The target is hydroxyacylglutathione hydrolase from Anaerococcus.

Target sequence: MKINFIRAFEDNYIWTIEKENEVILIDPGEANPCFDYLKDKNLYAILLTHKHMDHVGGVKKLKEKFKDIRVYGPAETKNLNDITLKDKDEFEIFGYKFIVLKTNGHTEEHISYLVDGNLFCGDTIFSSGCGRVFTGDYQSSFDSVQKIKQLDKNILIYPAHEYTIDCIESSKRIIKDKIMDDAISEAKEKLSRSLPSLPTSVEKEFLINPFFMAKNLEEFKEFIKIKN

Starting minibinder sequence: MKKIREKLSKKYPPEMLEFLFELAEKINDPESLYKELGYSDEEAEKKAEEFMTDDDEEYVKLVKLAKEKMGLTDEEFEAAKNPKNLRKYVIR

Predicted starting complex, target first:
Amino acid sequence: MKINFIRAFEDNYIWTIEKENEVILIDPGEANPCFDYLKDKNLYAILLTHKHMDHVGGVKKLKEKFKDIRVYGPAETKNLNDITLKDKDEFEIFGYKFIVLKTNGHTEEHISYLVDGNLFCGDTIFSSGCGRVFTGDYQSSFDSVQKIKQLDKNILIYPAHEYTIDCIESSKRIIKDKIMDDAISEAKEKLSRSLPSLPTSVEKEFLINPFFMAKNLEEFKEFIKIKN
Amino acid sequence: MKKIREKLSKKYPPEMLEFLFELAEKINDPESLYKELGYSDEEAEKKAEEFMTDDDEEYVKLVKLAKEKMGLTDEEFEAAKNPKNLRKYVIR
Repeated sequence: MKINFIRAFEDNYIWTIEKENEVILIDPGEANPCFDYLKDKNLYAILLTHKHMDHVGGVKKLKEKFKDIRVYGPAETKNLNDITLKDKDEFEIFGYKFIVLKTNGHTEEHISYLVDGNLFCGDTIFSSGCGRVFTGDYQSSFDSVQKIKQLDKNILIYPAHEYTIDCIESSKRIIKDKIMDDAISEAKEKLSRSLPSLPTSVEKEFLINPFFMAKNLEEFKEFIKIKN
Repeated sequence: MKKIREKLSKKYPPEMLEFLFELAEKINDPESLYKELGYSDEEAEKKAEEFMTDDDEEYVKLVKLAKEKMGLTDEEFEAAKNPKNLRKYVIR
């Protein structure tokens, strides 16, 4: 599966899924970078993970320019959606089967997309971190991380923000292992070449992400406190 | 996070920084902002739909509404006039 990225705002990634000249955008929070990317391409669909403006803010302008596209999203983006998705829903684009996971906690109805061994998880988790629990529902955030941990170890993970170095640095307060220094070096090398530090993987996050190591909700919440 | 706060602390006093970060987070979720401003769930959802856009003009309208309803000082409002800078500091 062909995956690329568009940079938006300070640290957002708008991930793309592409077949030939057709493009799917995931969380297009800013329209202008998407217009620049799409100059010689067609927009086929938009997939939304959650309602935050830095993930949805470009949708209206994109729909105005590309009138026949469909927007897929969770219940909390229903006013933008052509198709509203629920946990375990399945759909097909480009011959690929997408599976929806409800991964709420960051927002009430946040969803992730699993397709061809790739998880587009929005703000559920970051490499070596997790999304802030704006809902205050720490149980749901913990459960959402448990869902991701149970996926195949080879699944690649595509968080929506470039937080890898900052998250690893704060996670060193919890994980005292040379692997954390190796992970920072790897991320810095990619970033120095103007490449994302992402995707990561389920397997890698078991090594560098404290939230993959939390045994229960109490420890999960303690790790949030320590990393703050 | 620490680097962002250190950079802004050279430009703004601590109380203003707290308001600016809080405002930026509220603007990133317009539906929740409208609920905090006293609108019903149904009204907040409908009003948020009008502001689900990346236009700076709509952001300025939200900041102006927040100034009126949340008691922002003129200094806080002036600092918020550059909405793209504030959006950069929402930590997710």

Every structure and effect described here is computed, and none has been confirmed by experiment.

Trial 1. Binder Ser32 and Glu50 graze target Lys51 and Lys60, respectively. What does p.Ser32Asn + p.Glu50Lys do?

Prediction: Binding is essentially unchanged, and the starting design remains the baseline. Neither new residue holds a contact. Binder Phe51 gains packing on target Met53, perhaps offsetting hydrogen bonds lost by binder Glu49 and Asp54.

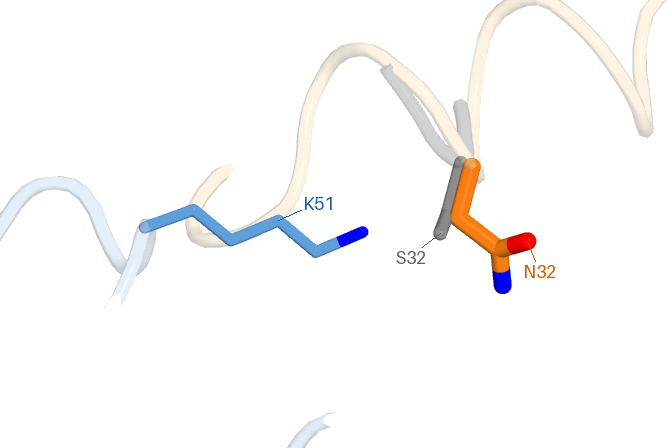
Binder p.Ser32Asn near target Lys51, with the old side chain gray, the new one orange and the target blue. Each close-up shows one of several predicted models, with close polar atoms joined by dashes; the text counts only contacts that most of the models share.

Trial 2. Binder Glu49 hydrogen-bonds through its backbone to target Lys60, Ser32 grazes target Lys51, and Lys47 and Val63 have no steady partners. How does p.Ser32Asn + p.Lys47Leu + p.Glu49His + p.Val63Leu fare?

Prediction: It ranks better and becomes the baseline. Binder His49 keeps the backbone bond, packs against target Asn79 and hydrogen-bonds to that residue's backbone. The other new residues make no steady contact, so histidine is a plausible contributor, though it is not tested alone.

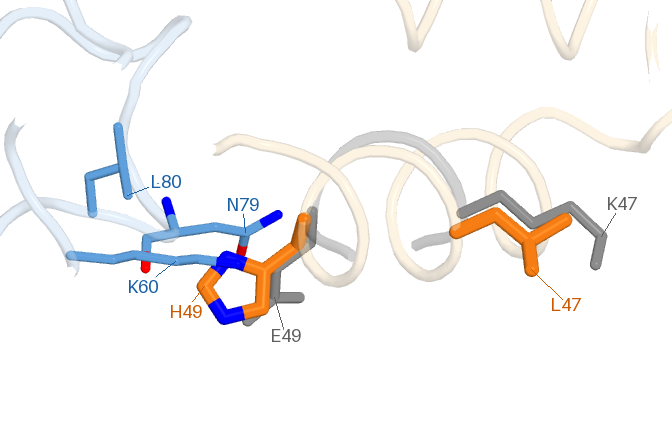
Binder p.Glu49His and p.Lys47Leu with target Lys60, Asn79 and Leu80.

Trial 3. Binder loop residue Met52 rests on target Met53, Val56 and Leu80, while the backbone of binder Ile91 bonds to target Arg132. What follows from p.Met52Asp + p.Ile91Glu?

Prediction: The modelled interaction gets weaker, so the baseline stays. Both acidic residues only skim the target. Aspartate is short and charged, probably a poor match for the hydrophobic patch that methionine covers.

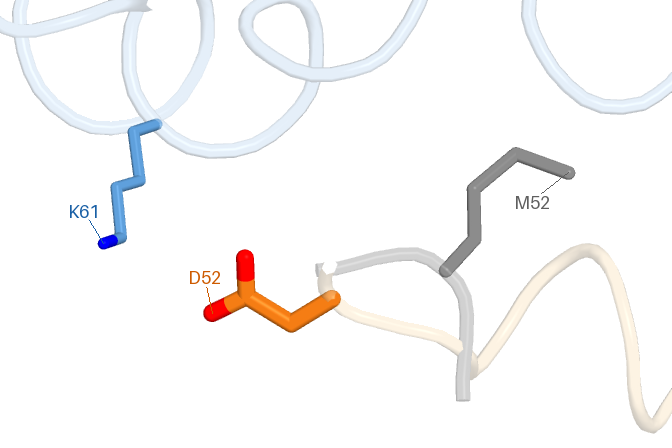
Binder p.Met52Asp near target Lys61, with the old binder laid onto the new pose.

Trial 4. Binder Asn28, in helix 2, hydrogen-bonds to the backbone of target Met53 and Asp54 and to the latter's side chain. Binder Arg87 brushes target Phe9 and Met53. What about p.Asn28Asp + p.Arg87Lys?

Prediction: The pair is strongly disfavored by the calculation and is dropped. No reliable binding arrangement emerges. A likely cause is that aspartate lacks the amide's hydrogen-bond donor and brings negative charge beside target Asp54.

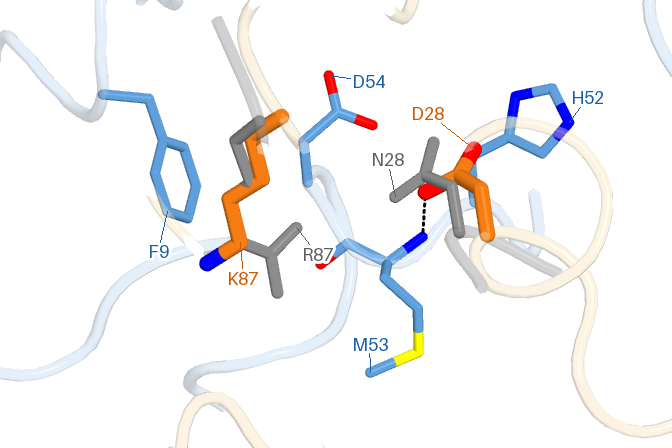
Binder p.Asn28Asp and p.Arg87Lys with target Phe9, His52, Met53 and Asp54.

Trial 5. Binder Asn28 bonds to target Met53 and Asp54, and binder His49 to target Lys60 and Asn79. How does p.Asn28Tyr + p.His49Trp compare?

Prediction: Binding is sharply reduced, and the baseline stands. The binder's placement becomes uncertain. Larger rings may fit these polar sites poorly, but their effects cannot be separated.

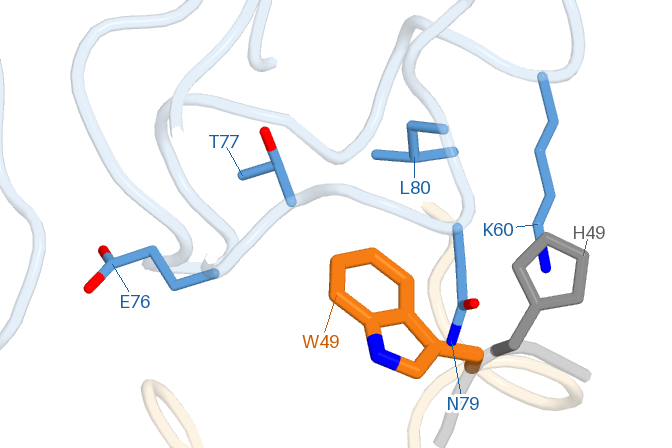
Binder p.His49Trp with target Lys60, Asn79 and Leu80.

Trial 6. Binder Asp54, in a loop, forms a salt bridge with target Lys61 and hydrogen bonds with the backbone of target Ala31 and Gly57. Terminal binder Arg92 pairs with target Asp54 and Asp123 amid several aromatic rings. What does p.Asp54Asn + p.Arg92Lys bring?

Prediction: It diminishes binding and is set aside. Binder Lys92 keeps the packing and the bridge to target Asp54, but loses the bridge to target Asp123. Binder Asn54 merely grazes target Lys60, suggesting that this loop needs its negative charge.

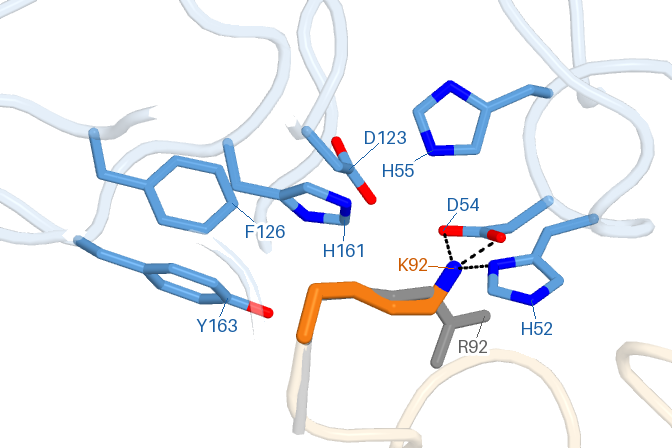
Binder p.Arg92Lys with target Asp54, Asp123, Phe126, His161 and Tyr163.

Trial 7. Binder Ile27 and Arg87 lightly touch target Met53, binder Asn28 bonds to its backbone, and binder His49 lies against target Asn79. What happens with p.Ile27Tyr + p.Asn28Asp + p.His49Glu + p.Arg87Phe?

Prediction: This variant ranks far worse and is discarded. It has no dependable docked position. Losing the Asn28 amide is again a suspect, although the accompanying mutations may also matter.

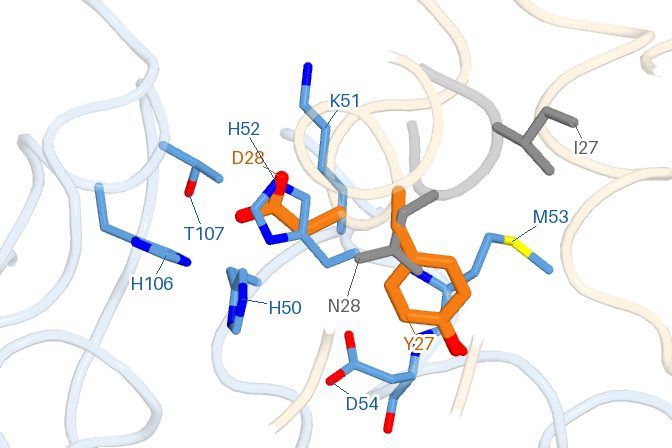
Binder p.Asn28Asp and p.Ile27Tyr near target His52, Met53 and Asp54, laid onto the earlier pose.

Trial 8. Binder Glu25 pairs with target Arg132 and packs on target Phe134, while binder Asp54 pairs with target Lys61. What is the effect of p.Glu25Val + p.Asp54Lys?

Prediction: The modelled interaction gets much weaker, leaving the baseline in place. No clear complex forms, plausibly because valine cannot make a salt bridge and the new lysine would repel target Lys61.

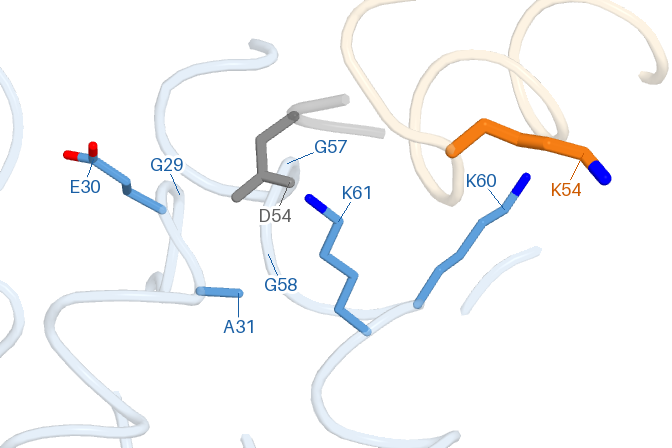
Binder p.Asp54Lys near target Ala31, Gly57 and Lys61, laid onto the earlier pose.

Trial 9. Binder Asn32 has no steady partner, whereas binder Asp54 engages target Ala31, Gly57 and Lys61. Where does p.Asn32Asp + p.Asp54Asn rank?

Prediction: It ranks worse and is not kept. Binder Asp32 stays out of contact, and Asn54 again only skims target Lys60. The repeated loss of contacts points to the missing carboxylate, which an amide resembles in shape but not charge.

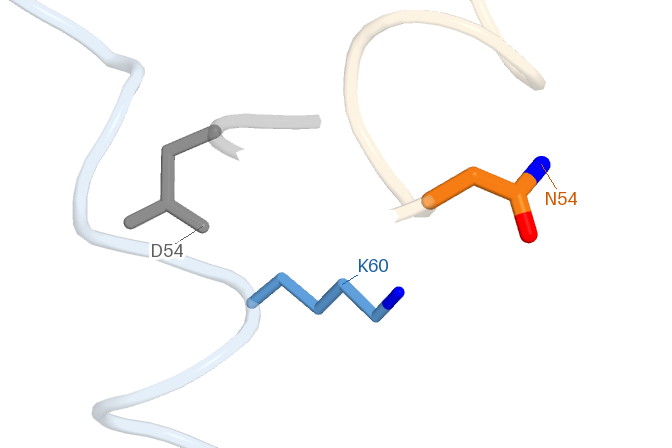
Binder p.Asp54Asn near target Lys60, with the old binder laid onto the new pose.

Trial 10. Binder Asn28 and Met52 both touch target Met53, and Met52 also reaches target Val56 and Leu80. How does p.Asn28Thr + p.Met52Gln perform?

Prediction: Binding is greatly reduced, so neither mutation is retained. The binder finds no convincing placement. Threonine may be too short to reproduce asparagine's hydrogen bonds, and glutamine too polar for the hydrophobic patch.

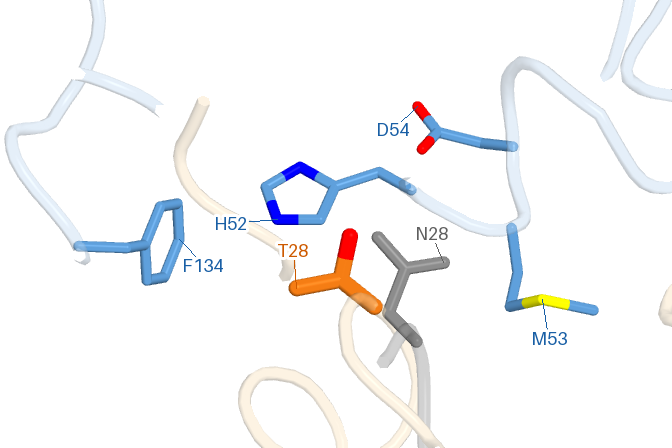
Binder p.Asn28Thr with target His52, Met53, Asp54 and Phe134.

Trial 11. Binder loop residue Asp29 forms a salt bridge with target Lys51, and binder Phe51 brushes target Met53 and Lys60. What comes of p.Asp29Arg + p.Phe51Leu?

Prediction: The calculation strongly disfavors it, and the baseline holds. The docking is unresolved. Reversing the charge beside target Lys51 seems the likelier cause, as attraction would become repulsion.

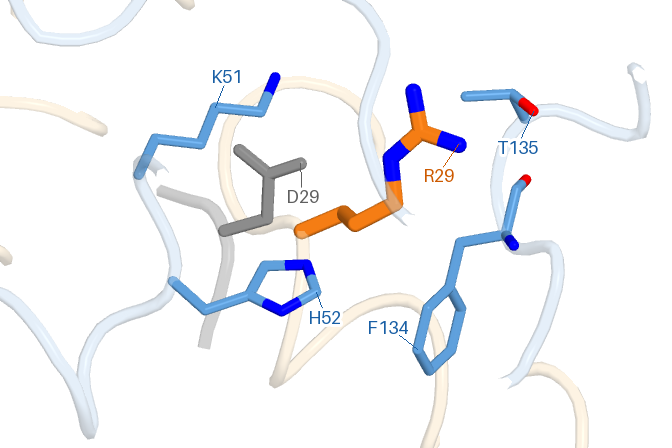
Binder p.Asp29Arg with target Lys51, His52 and Phe134.

Trial 12. Binder Glu50 grazes target Lys60, and binder Glu76, in helix 6, has no steady partner. What does p.Glu50Lys + p.Glu76Gln do?

Prediction: Binding is improved, and both mutations join the baseline. Binder Lys50 still only grazes target Lys60, and Gln76 makes no steady contact, so the contacts do not explain the gain. The same lysine brought no gain alongside a different mutation in trial 1.

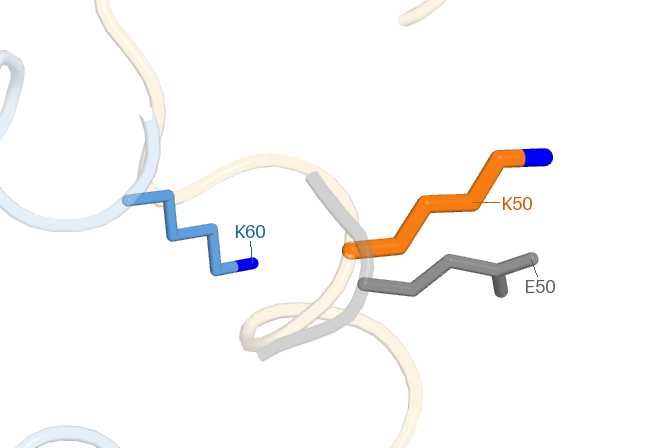
Binder p.Glu50Lys near target Lys60.

Trial 13. Neither binder Tyr12, in a loop, nor Pro83, in helix 7, steadily touches the target. How does p.Tyr12Phe + p.Pro83Met fare?

Prediction: The modelled interaction gets weaker, and the pair is dropped. Both positions stay out of contact, while binder Glu45 and Arg87 gain contacts with target Asn79 and Met53, respectively. These changes leave the decline unexplained.

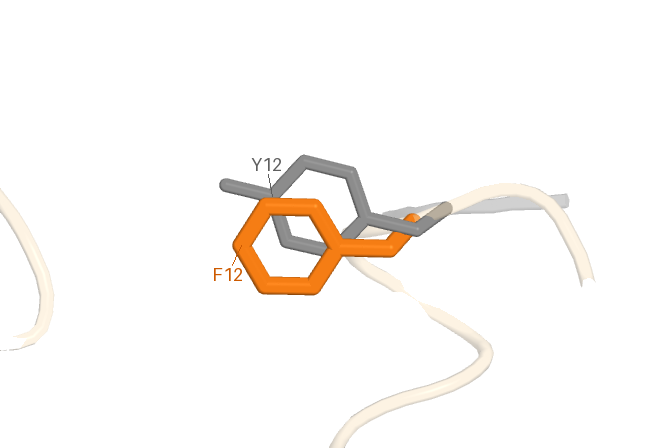
Binder p.Tyr12Phe, with no target residue close enough to draw.

Trial 14. Binder Glu25 and Glu45 form salt bridges with target Arg132 and Lys78, respectively. What follows from p.Glu25Asp + p.Glu45Arg?

Prediction: Binding is diminished, so the baseline stays. Binder Asp25 preserves its bridge and its packing on target Phe134. Binder Arg45 packs on target Asn79 but puts positive charge near target Lys78, probably the greater cost.

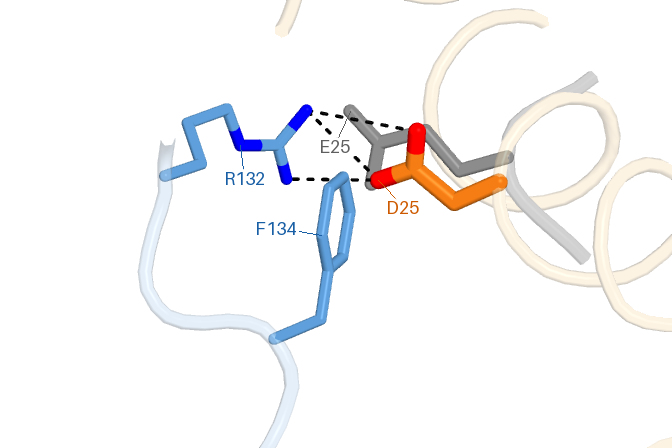
Binder p.Glu25Asp with target Arg132 and Phe134.

Trial 15. Binder Tyr34 and Val60, in helices 3 and 5, lack steady target contacts. What about p.Tyr34Leu + p.Val60Ile?

Prediction: The pair is favored by the calculation and enters the baseline. Neither new residue holds a target contact. Binder Glu45 gains a backbone bond to target Asn79, while binder Arg92 loses one to target Tyr163. Altered packing within the binder might be responsible.

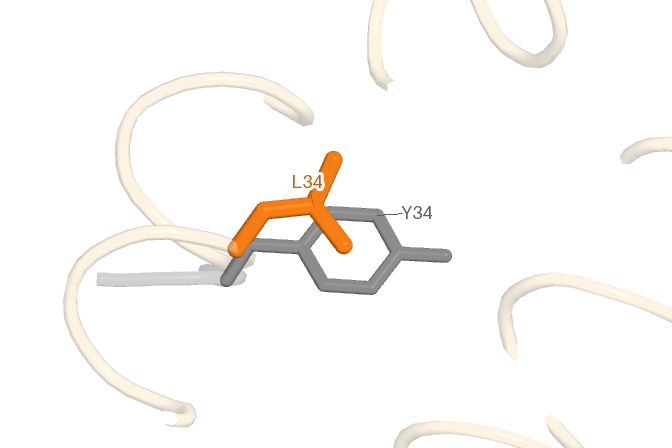
Binder p.Tyr34Leu, with no target residue close enough to draw.

Trial 16. Binder Glu31 brushes target Glu76, and binder Asp54 engages target Ala31, Gly57 and Lys61. How does p.Glu31Arg + p.Asp54Asn compare?

Prediction: It ranks far worse and is discarded. No trustworthy complex emerges. The lost carboxylate probably contributes, but the fall exceeds those in trials 6 and 9, so binder Arg31 or the changed baseline may add to it.

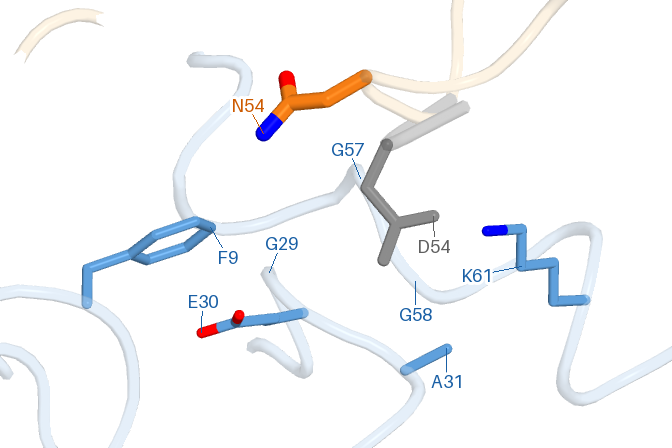
Binder p.Asp54Asn near target Ala31, Gly57 and Lys61, laid onto the earlier pose.

Trial 17. Binder Met52 packs against target Met53 and Leu80, while binder Lys84 has no steady partner. What does p.Met52His + p.Lys84Ala bring?

Prediction: Binding is reduced, and the baseline is retained. Binder His52 still touches target Leu80 and hydrogen-bonds to target Asn79, but leaves target Met53. The new bond may not repay the lost hydrophobic packing.

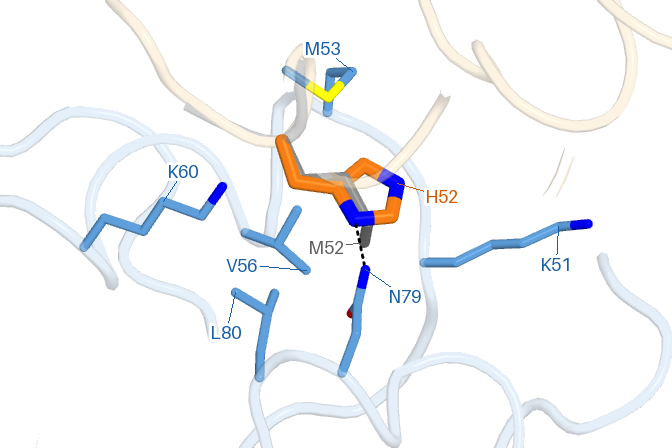
Binder p.Met52His with target Met53, Asn79 and Leu80.

Trial 18. Binder Leu65, in helix 5, and Val90, in the tail, have no steady target contacts. What is the effect of p.Leu65Ile + p.Val90Leu?

Prediction: It boosts binding and becomes the baseline. Binder Ile65 stays out of contact and Leu90 grazes target Asp54, while binder Arg92 gains a salt bridge to target Asp11 and a hydrogen bond to target Tyr163. The leucine may help position the tail, though neither mutation is tested alone.

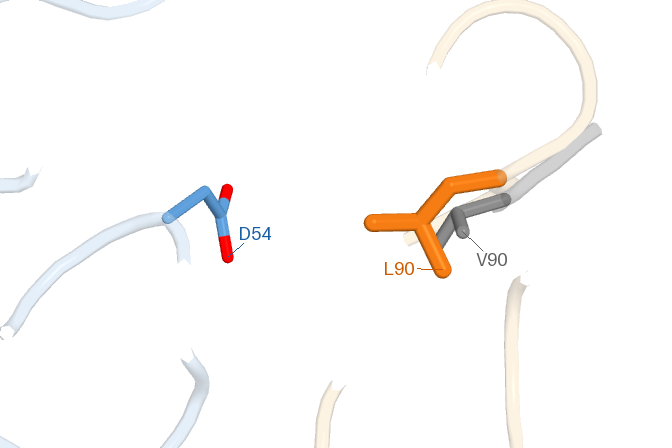
Binder p.Val90Leu near target Asp54.

The best design carries the mutations from trials 2, 12, 15 and 18. It ranks far better than the start, with a confidently predicted interface.

Final sequence: MKKIREKLSKKYPPEMLEFLFELAEKINDPENLLKELGYSDEEAEKLAHKFMTDDDEEYIKLLKIAKEKMGLTDEQFEAAKNPKNLRKYLIR

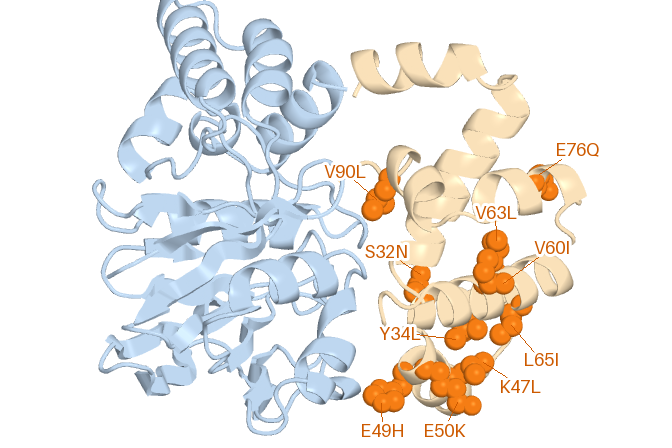
The final complex, with the target pale blue, the binder pale orange and side chains that differ from the start as orange spheres.

Against this target, the predictions favor acidic binder residues facing its positive charges: position 25 at Arg132, 29 at Lys51, 45 at Lys78 and 54 at Lys61. They favor binder Asn28 for hydrogen bonds to target Met53 and Asp54, and hydrophobic binder Met52 against target Met53 and Leu80. Binder His49 appears to suit target Asn79, and binder Arg92 the site lined by target Asp11, Asp54, His161 and Tyr163.

The calculations disfavor variants that replace binder Asn28, neutralize binder Asp54, make position 52 polar, or put positive charge at 29, 45 or 54. Conservative changes outside the main contacts may also help. Because every trial combines mutations, each of these preferences remains an inference.